# Recognising a Cupin Surface: A Minibinder Case Study

The target is a Cupin 2 conserved barrel domain protein from Eubacteriales, and the sequence shown may be one domain of it. The binder is a minibinder of 89 residues. All structures and binding outcomes described here are computed by a predictive model, not measured.

Target sequence: MEKIVIANREHTPARHEEHGAYTFDKHLIVPKRAENRCTVAIMEVPPHKAAFPYHYHMNITEVFYIISGCGRLETPDGEKTVAAGDVLVFPCGESGAHRLWNTSDTEPLVYLDCDTTAAADVAFYPHSGKAGLLLEGQPGTFFPLSGAVNYYQNDPDA

Starting binder sequence: MEVLDKITDELLKYEIGDYEFYVVFFKDNDPDDDDDTLYIFAKNKETDEASFHIVKVPKSEVRGKTPEEFRDFVAEIVIKILKELLKKQ

Structure prediction before any mutation:
Amino acid sequence: MEKIVIANREHTPARHEEHGAYTFDKHLIVPKRAENRCTVAIMEVPPHKAAFPYHYHMNITEVFYIISGCGRLETPDGEKTVAAGDVLVFPCGESGAHRLWNTSDTEPLVYLDCDTTAAADVAFYPHSGKAGLLLEGQPGTFFPLSGAVNYYQNDPDA
Amino acid sequence: MEVLDKITDELLKYEIGDYEFYVVFFKDNDPDDDDDTLYIFAKNKETDEASFHIVKVPKSEVRGKTPEEFRDFVAEIVIKILKELLKKQ
């Protein structure tokens, strides 16, 4: 990103996705590229929906700023209520796991979503038992976590 | 002063037979931990079967290797995983 970006959600096209309870509009402002060092979007989530499943990143820090609406944030330490004006910072690793629900019956939850970027990242999705390989310039690829936990415990050559 | 745990920028890719492997190396900077971690993603290009493998490797086996030595070390691990995947066919 070589120049200053000035954008407004009202004049930025949205990509809409709907996957049951995971429903959102994403207004992309700064695309996910390693040279940008961050990716920036404004998210809109309709009543009683979330944008993404409960997850954490190994190489990405995420920052949300709640522009309007209210939500319920799931974290490793329990659920927390969030509202307009709150800044949410999700570190790398298990301690940064999160899922954000819109708790309003009528109003959208609108938040700034700013993530650091990396050429490669690994995400974990504890509720569905999978890992994501996240490579710059490619769609994410998702892999089931095998139930064979002893495979990893004794020897890397086993 | 401690460096936080982090993924390195060394992404390795191997193509062997019908399989592709992606390996992401995670350096563990906790001085009390003797191991680093390889995150190994395997996919069979013909069947789309996919698997994910977490391999702990001793720091003594991986720290200080040249890029070529590290690639060869990881290749041996990938081959062992491939042999296990082929047994399930």
């Amino acid at each position: 990103m070589e120049k200053i970006v000035i954008a407004n959600r009202e004049h930025t096209p949205a990509r809409h996705e709907e996957h049951g309870a995971y429903t959102f509009d994403k207004h992309l402002i700064v695309p996910k590229r390693a040279e940008n060092r961050c990716t920036v979007a404004i998210m809109e989530v309709p009543p009683h929906k979330a944008a993404f499943p409960y997850h954490y990143h190994m190489n990405i820090t995420e920052v949300f700023y709640i522009i309007s609406g209210c939500g319920r944030l799931e974290t490793p330490d329990g659920e927390k209520t969030v509202a307009a004006g709150d800044v949410l910072v999700f570190p790398c690793g298990e301690s940064g796991a999160h899922r954000l629900w819109n708790t309003s019956d009528t109003e959208p939850l609108v938040y700034l979503d700013c993530d650091t970027t990396a050429a490669a990242d690994v995400a974990f999705y504890p509720h569905s038992g999978k890992a994501g390989l996240l490579l710059e310039g490619q769609p994410g690829t998702f892999f089931p976590l095998s139930g064979a936990v002893n495979y990893y415990q004794n020897d890397p050559d086993a | 002063m401690e460096v936080l745990d982090k993924i390195t920028d060394e992404l390795l890719k191997y193509e062997i037979g019908d399989y592709e492997f992606y390996v992401v190396f995670f350096k563990d900077n906790d001085p009390d931990d003797d191991d680093d971690t390889l995150y190994i993603f395997a996919k069979n290009k013909e069947t789309d079967e996919a698997s994910f493998h977490i391999v702990k490797v001793p720091k003594s086996e991986v720290r200080g290797k040249t890029p070529e030595e590290f690639r060869d070390f990881v290749a041996e691990i990938v081959i062992k995983i491939l042999k296990e995947l082929l047994k399930k066919q």

## The site

The target offers a largely apolar surface. Its strands contribute A120, V122, F124, A131, L133, L135 and F143, and nearby loops add M58, N59, L145 and S146. The starting binder meets this surface mainly with strand residues. L11 lies against the target's L135, and Y22 against L133 and L135. V24 touches V122, F26 touches M58, and Y39 reaches V122 and F124. F41 sits among V122, G132, L133 and F143. A50 also meets F143, while F52 contacts F124, A131 and L145. From the loop before strand 1, I7 touches M58, N59 and V122.

In what follows, "the reference" is the best design so far, and each new design is compared with it.

## Strand 4 and the central aromatics

The first design carries H53R and I54M, neighbours on strand 4. Neither H53 nor I54 has a steady target contact. For this variant, the predicted binding affinity improves, and both substitutions enter the reference. R53 now comes marginally near the target's S146, M54 still makes no steady contact, and the pose shifts so that Y39 also meets M58. These contacts only partly account for the gain.

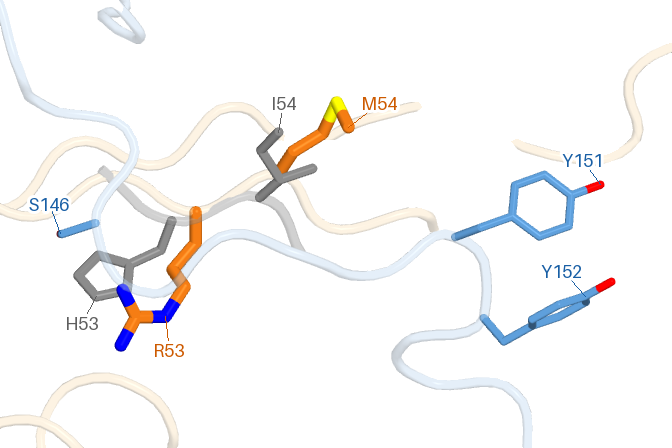
H53R and I54M near the target's S146, Y151 and Y152, with old side chains in gray, new ones in orange and target residues in blue. Only one of the repeated predictions is pictured each time, with dashes for its possible hydrogen bonds; the text goes by what most predictions agree on, which may be fewer bonds.

The next design combines I7V, Y39F, F41M and A50E. In the reference, I7 only grazes the target's N59, Y39 touches M58, V122 and F124, F41 keeps its four contacts, and A50 rests on F143. Tried together, these substitutions make binding to the target drop sharply, per model. The reference stands. No reliable interface is predicted, so no new contacts can be read. A negative charge from A50E beside apolar F143 is a likely problem, but the four effects cannot be separated.

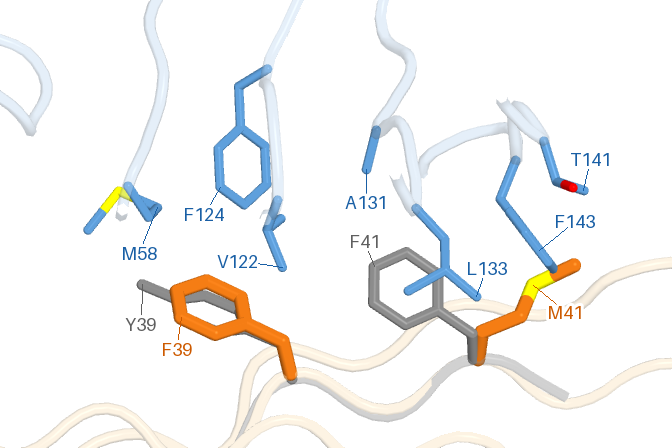
F41M and Y39F, laid onto the earlier design's pose, near the target's M58, V122, F124, L133 and F143.

L11Q and A50V come next. L11 on strand 1 touches the target's A120 and L135, and A50 touches F143. With this pair, the binder is predicted to hold the target far less firmly, and the reference is unchanged. Again the model settles on no dependable interface. L11Q probably places a polar amide against apolar neighbours, though A50V may share the blame.

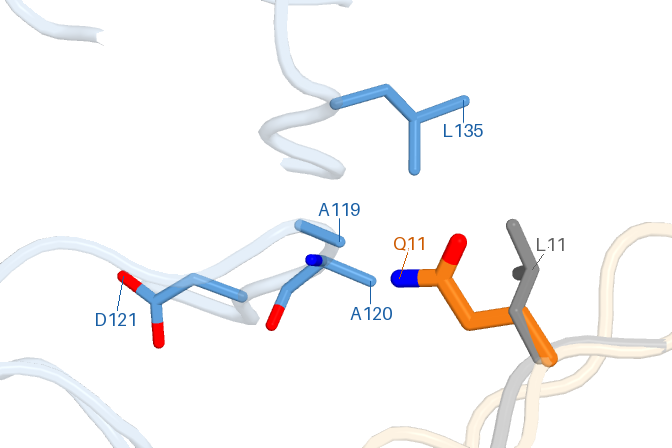
L11Q, laid onto the earlier design's pose, near the target's A120, D121 and L135.

Another design changes two aromatics, with F41I on strand 3 and F52Y on strand 4. F41 sits among the target's V122, G132, L133 and F143; F52 covers F124, A131 and L145. Where F41I and F52Y are made, this binder's predicted affinity slips a long way, so neither is kept. The interface cannot be placed with confidence. F41I gives up an aromatic ring and F52Y adds a polar hydroxyl in an apolar setting; either could plausibly hurt.

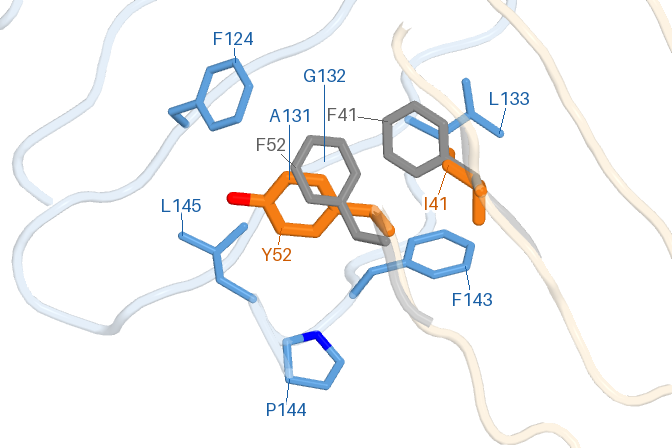
F41I and F52Y, laid onto the earlier design's pose, near the target's F124, A131, L133, F143 and L145.

## From the M58 corner to F143

T8Q, F26L and Y39I are made together. T8 touches the target's N59, F26 touches M58, and Y39 spans M58, V122 and F124. For this variant the model returns a plain loss in predicted affinity, and the reference stays. Q8 has only a slight contact with M58, while L26 and I39 both meet F124. The pose moves: Y22 gains A120, V24 gains M58 and K43 hydrogen-bonds to Q138, but L11 loses L135, F41 loses G132 and F52 loses F124. The new contacts evidently do not make up for those lost, perhaps because two aromatic rings are gone.

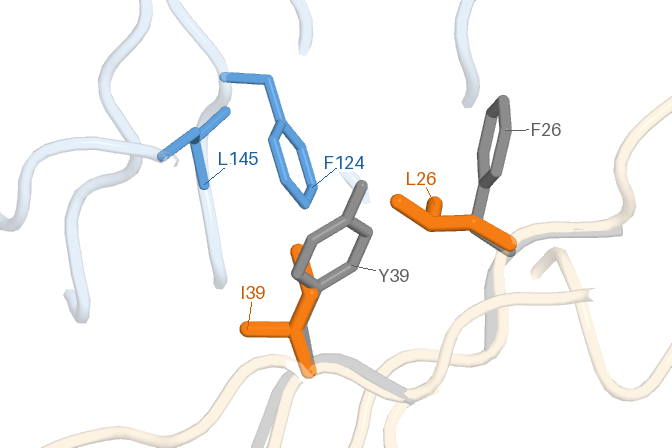
Y39I and F26L, with the old binder laid onto the new pose, near the target's F124 and L145.

The following design joins D36Q to A50G. D36 has no steady target contact; A50 lies against the target's F143. For the D36Q, A50G variant, the predicted binding affinity improves, and both substitutions are carried forward. G50 keeps only light contact with F143 and P144, F26 gains V122, and L11 loses A120. Removing the methyl group may give the neighbouring residues room, but D36Q also removes a negative charge, and the two are not tested apart.

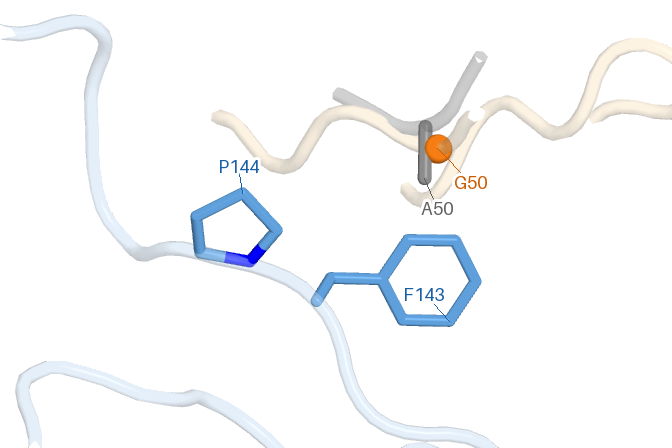
A50G near the target's F143 and P144.

F26A and F52L are then made together. F26 now touches the target's M58, N59, D121 and V122, and F52 touches F124, A131 and L145. Tried as a pair, they make binding drop steeply, per model, and the reference is kept. A26 retains only M58. L52 meets F143, and its backbone hydrogen-bonds to S146. M54 picks up L145, G147 and A148, while Y39 loses V122 and F41 loses A131 and G132. Both substitutions shrink an apolar side chain, which probably leaves the surface less well covered.

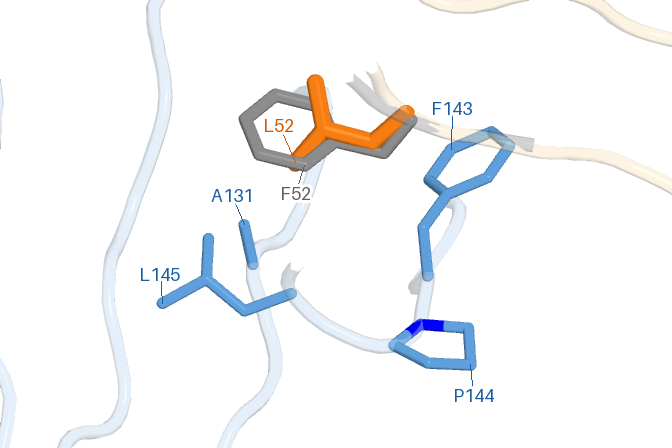
F52L, with the old binder laid onto the new pose, near the target's A131, F143, P144 and L145.

F26L returns, this time with F41Q. F26 has the four contacts just described, and F41 touches the target's V122, A131, G132, L133 and F143. With F26L and F41Q, the binder is predicted to hold the target much less firmly; the reference does not change. No trustworthy interface emerges. F41Q likely sets a polar amide among apolar residues, although this design alone cannot clear F26L.

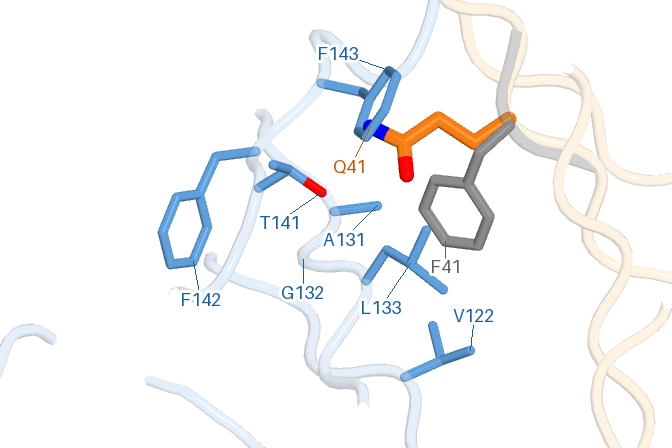
F41Q, laid onto the earlier design's pose, near the target's V122, A131, L133 and F143.

## Strand 1 and the M58 corner

D9N on strand 1 is paired with S51Y on strand 4. D9 has no steady target contact, and S51 only brushes the target's F143. Where D9N and S51Y are made, this binder's predicted affinity is preserved, and the reference stays as it is. N9 remains without steady contact and Y51 still just grazes F143, so there is little change at the interface to register.

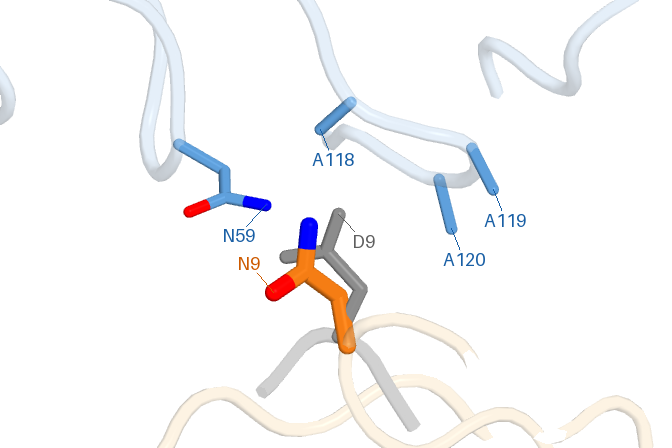
D9N near the target's N59, A118, A119 and A120.

D9S now appears with K6D. Neither D9 nor K6 makes a steady contact with the target. For the K6D, D9S variant, the model predicts parity in affinity, and the reference is retained. D6 stays free of the target, but the S9 side chain hydrogen-bonds to the backbone of A120 and also touches that residue. The added contact brings no visible gain, and the contacts do not say why.

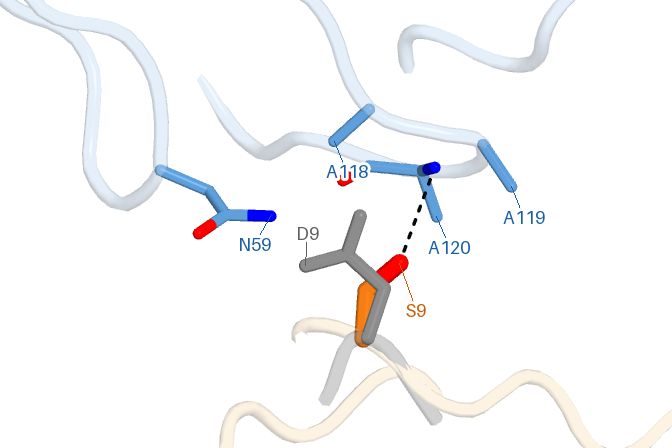
D9S near the target's N59, A118, A119 and A120.

F26L is tried again, now beside S51A. F26 touches the target's M58, N59, D121 and V122; S51 lightly meets F143. For the F26L, S51A variant, the predicted binding affinity holds steady, and the reference remains. L26 keeps M58 and N59, and A51 still skims F143. Leucine probably supplies enough apolar surface here. This also suggests that F41Q, rather than F26L, causes most of the loss when those two are combined.

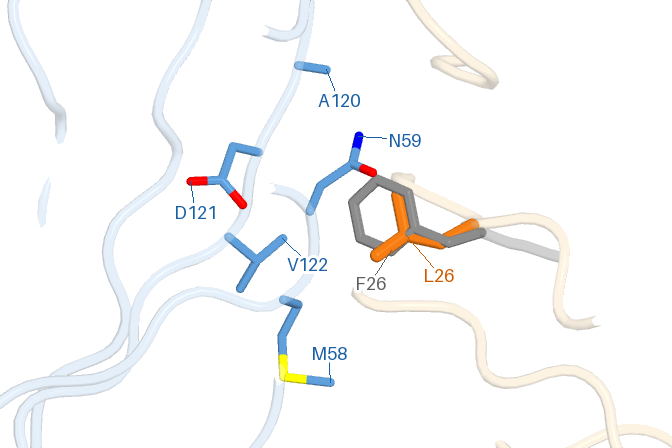
F26L near the target's M58, N59, D121 and V122.

F26I, D34K and S51F form the next design. F26 has the same four contacts, D34 has no steady one, and S51 only grazes the target's F143. Tried together, they make binding to the target rise, per model, and all three join the reference. I26 holds M58 and N59, K34 stays clear of the target, and F51 still touches F143 only lightly. L11 and V24 both gain A120. That added apolar contact may help, but no single substitution can be credited.

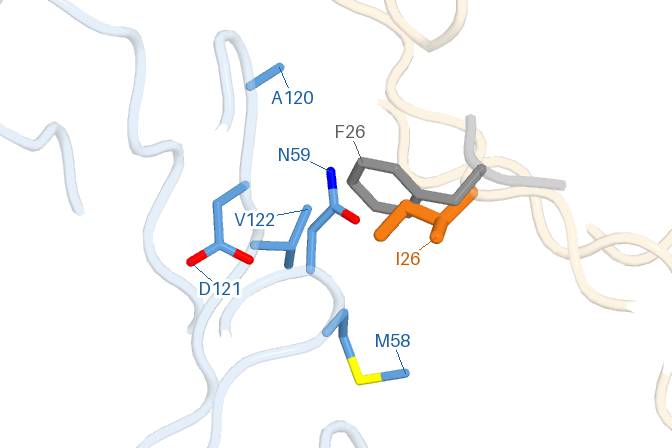
F26I near the target's M58, N59, A120, D121 and V122.

E10H is joined by A42I. E10 on strand 1 hydrogen-bonds to the target's N59, and A42 on strand 3 scarcely meets F143. With E10H and A42I, the binder is predicted to hold the target just as firmly, and the reference is unchanged. H10 keeps only a faint contact with N59, and I42 is no closer to F143 than A42. The pose shifts, L11 and V24 lose A120, and I77 gains Y151. These losses and the gain may offset each other.

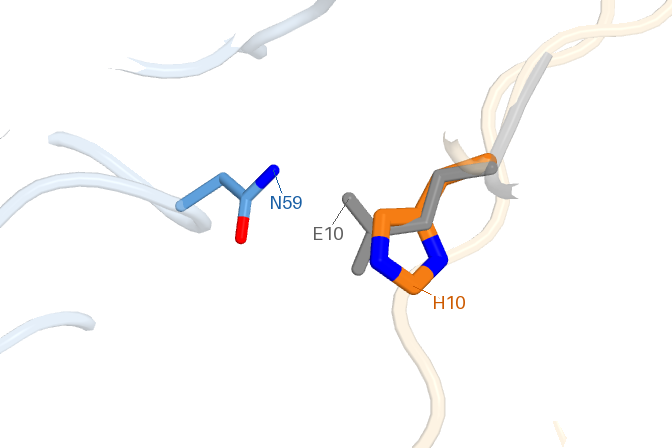
E10H, with the old binder laid onto the new pose, near the target's N59.

## The F41 and F52 positions

K43M and F52V are introduced together. K43 has a slight contact with the target's T141, and F52 touches F124, A131, F143 and L145. Where K43M and F52V are made, this binder's predicted affinity slips by a large margin, and the reference stays. M43 gains F143. V52 keeps F143 and L145, with backbone hydrogen bonds to P144 and S146, but loses F124 and A131. L11 also loses A120. Valine is probably too small to cover what phenylalanine covers.

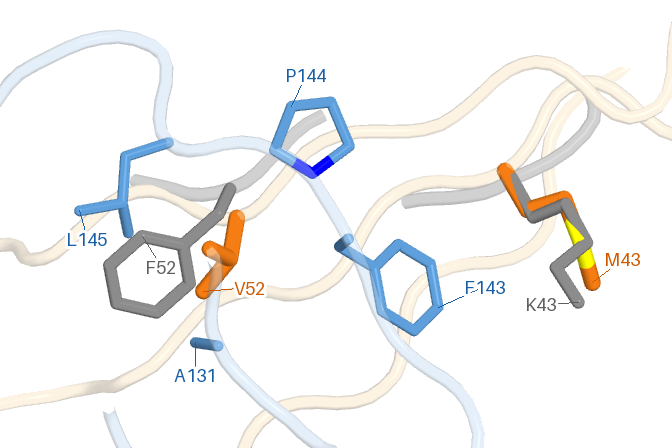
F52V and K43M, with the old binder laid onto the new pose, near the target's A131, F143, P144 and L145.

F41A and G50A follow. F41 touches the target's V122, A131, G132, L133 and F143, while G50 only brushes F143. For the F41A, G50A variant, the model predicts a plain loss of affinity, and the reference is kept. A41 retains F143 alone, A50 rests on F143, and F52 gains V122. Those contacts probably cannot replace the apolar surface lost with the phenylalanine.

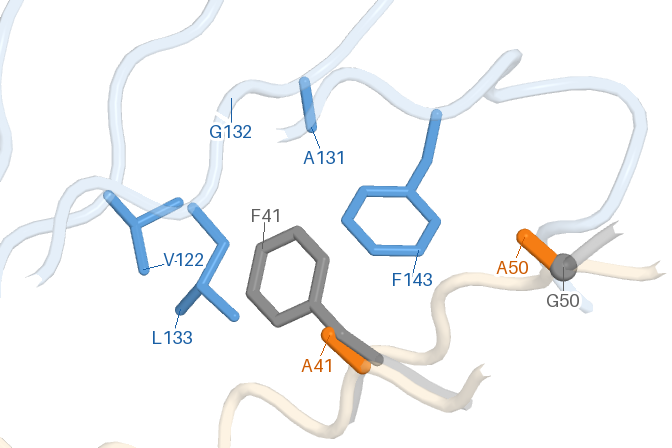
F41A and G50A near the target's V122, A131, G132, L133 and F143.

I26Y is combined with F41V. I26 touches the target's M58 and N59, and F41 has its usual five contacts. For the I26Y, F41V variant, the predicted binding affinity declines severely, and the reference is retained. The interface is not confidently placed. F41V again removes aromatic bulk, the likelier cause, but I26Y may contribute.

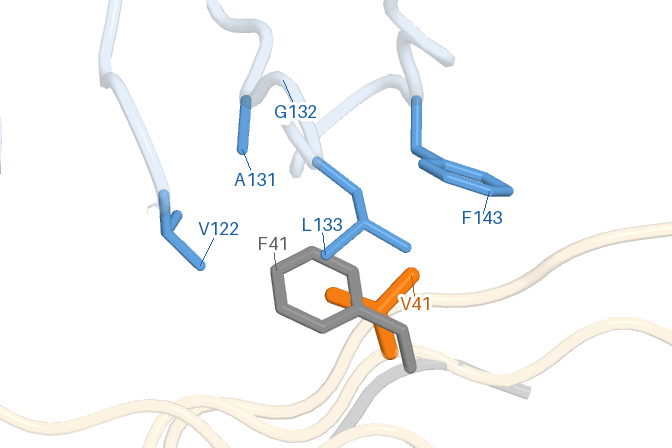
F41V near the target's V122, A131, G132, L133 and F143.

## Across the strands to Y151

The next design contains D9S, Y22H, F25Y and N29R. Y22 touches the target's L133 and L135, while D9, F25 and N29 make no steady contact. Tried together, these substitutions make binding rise, per model, and all four are carried forward. S9 hydrogen-bonds to N59, replacing the bond from E10, and H22 keeps L133 but not L135. M54 gains A148 and a backbone hydrogen bond with V149; K56 gains one with Y151. The extra hydrogen bonds may help, but the gain belongs to the set.

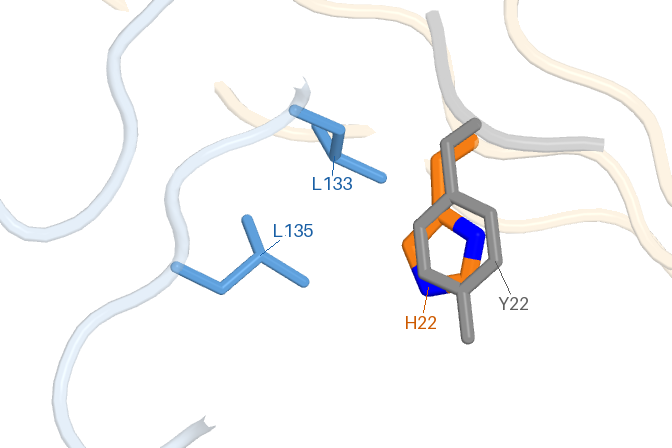
Y22H, with the old binder laid onto the new pose, near the target's L133 and L135.

V24Q, F51L, V57S and F73Y are made together. V24 touches the target's A120 and V122, F51 skims F143, and both V57 and F73, the latter on the helix, lie against Y151. With these four, the binder is predicted to hold the target far less firmly, and they are not adopted. The Q24 side chain hydrogen-bonds to the backbone of A120 and touches D121 and V122. L51 is little changed, S57 loses its steady contact, and Y73 keeps only a trace of Y151. Weaker apolar contact with Y151 is a plausible cause.

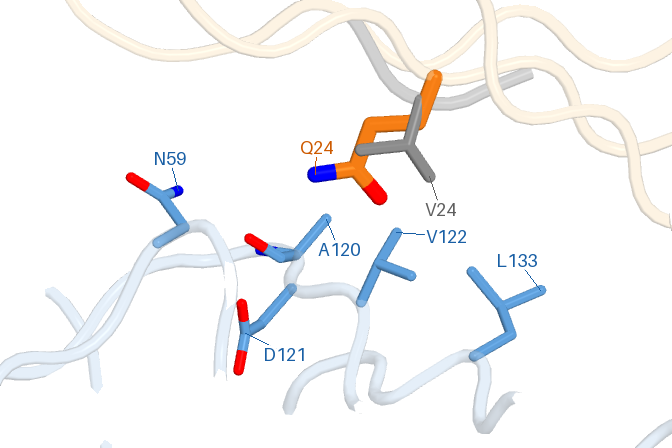
V24Q near the target's N59, A120, D121, V122 and L133.

## What this target wants from a binder

The best design overall is the one that adds D9S, Y22H, F25Y and N29R. Its predicted affinity is far better than the starting binder's.

Final binder sequence: MEVLDKITSELLKYEIGDYEFHVVYIKDRDPDDKDQTLYIFAKNKETDEGFFRMVKVPKSEVRGKTPEEFRDFVAEIVIKILKELLKKQ

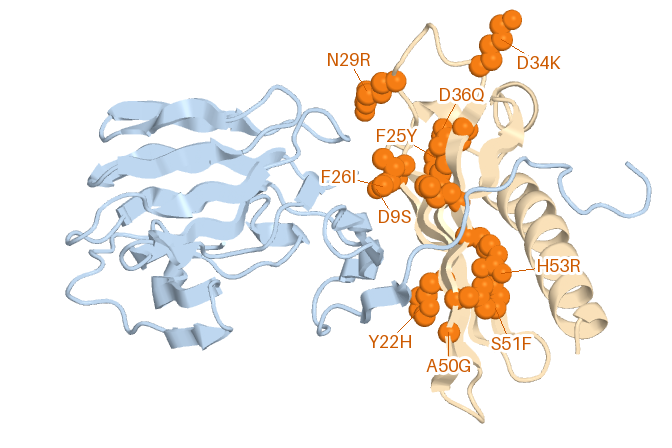
The whole final complex, with the target in pale blue, the binder in pale orange and the side chains that differ from the start as orange spheres.

The predictions favor phenylalanine at binder positions 41 and 52, which cover the target's strand residues from V122 to F143 and its L145. Every design that replaces either one is predicted to lose, whether the newcomer is smaller or more polar, though each also carries another substitution. Position 11 is best kept apolar, facing A120 and L135; the evidence is one combined design.

Position 26 needs an apolar side chain near M58 and N59, but not an aromatic one. Leucine can hold parity and isoleucine appears in a gain, while alanine and tyrosine occur only in losing pairs. Position 50, beside F143, seems best kept small: glycine is in the final design, and valine and glutamate appear only in losing combinations. Y39 is worth keeping, although its replacements are never tested alone.

Around Y151, apolar V57 and F73 look worth preserving. At the edges, polar residues fit: S9 bonds to N59, R53 to S146, and K80 forms a salt bridge with D155, the last never tested by substitution. Position 51 is permissive, as its contact with F143 stays slight whatever it carries. What to avoid, above all, is trimming the central phenylalanines or setting polar groups among the target's apolar strand residues.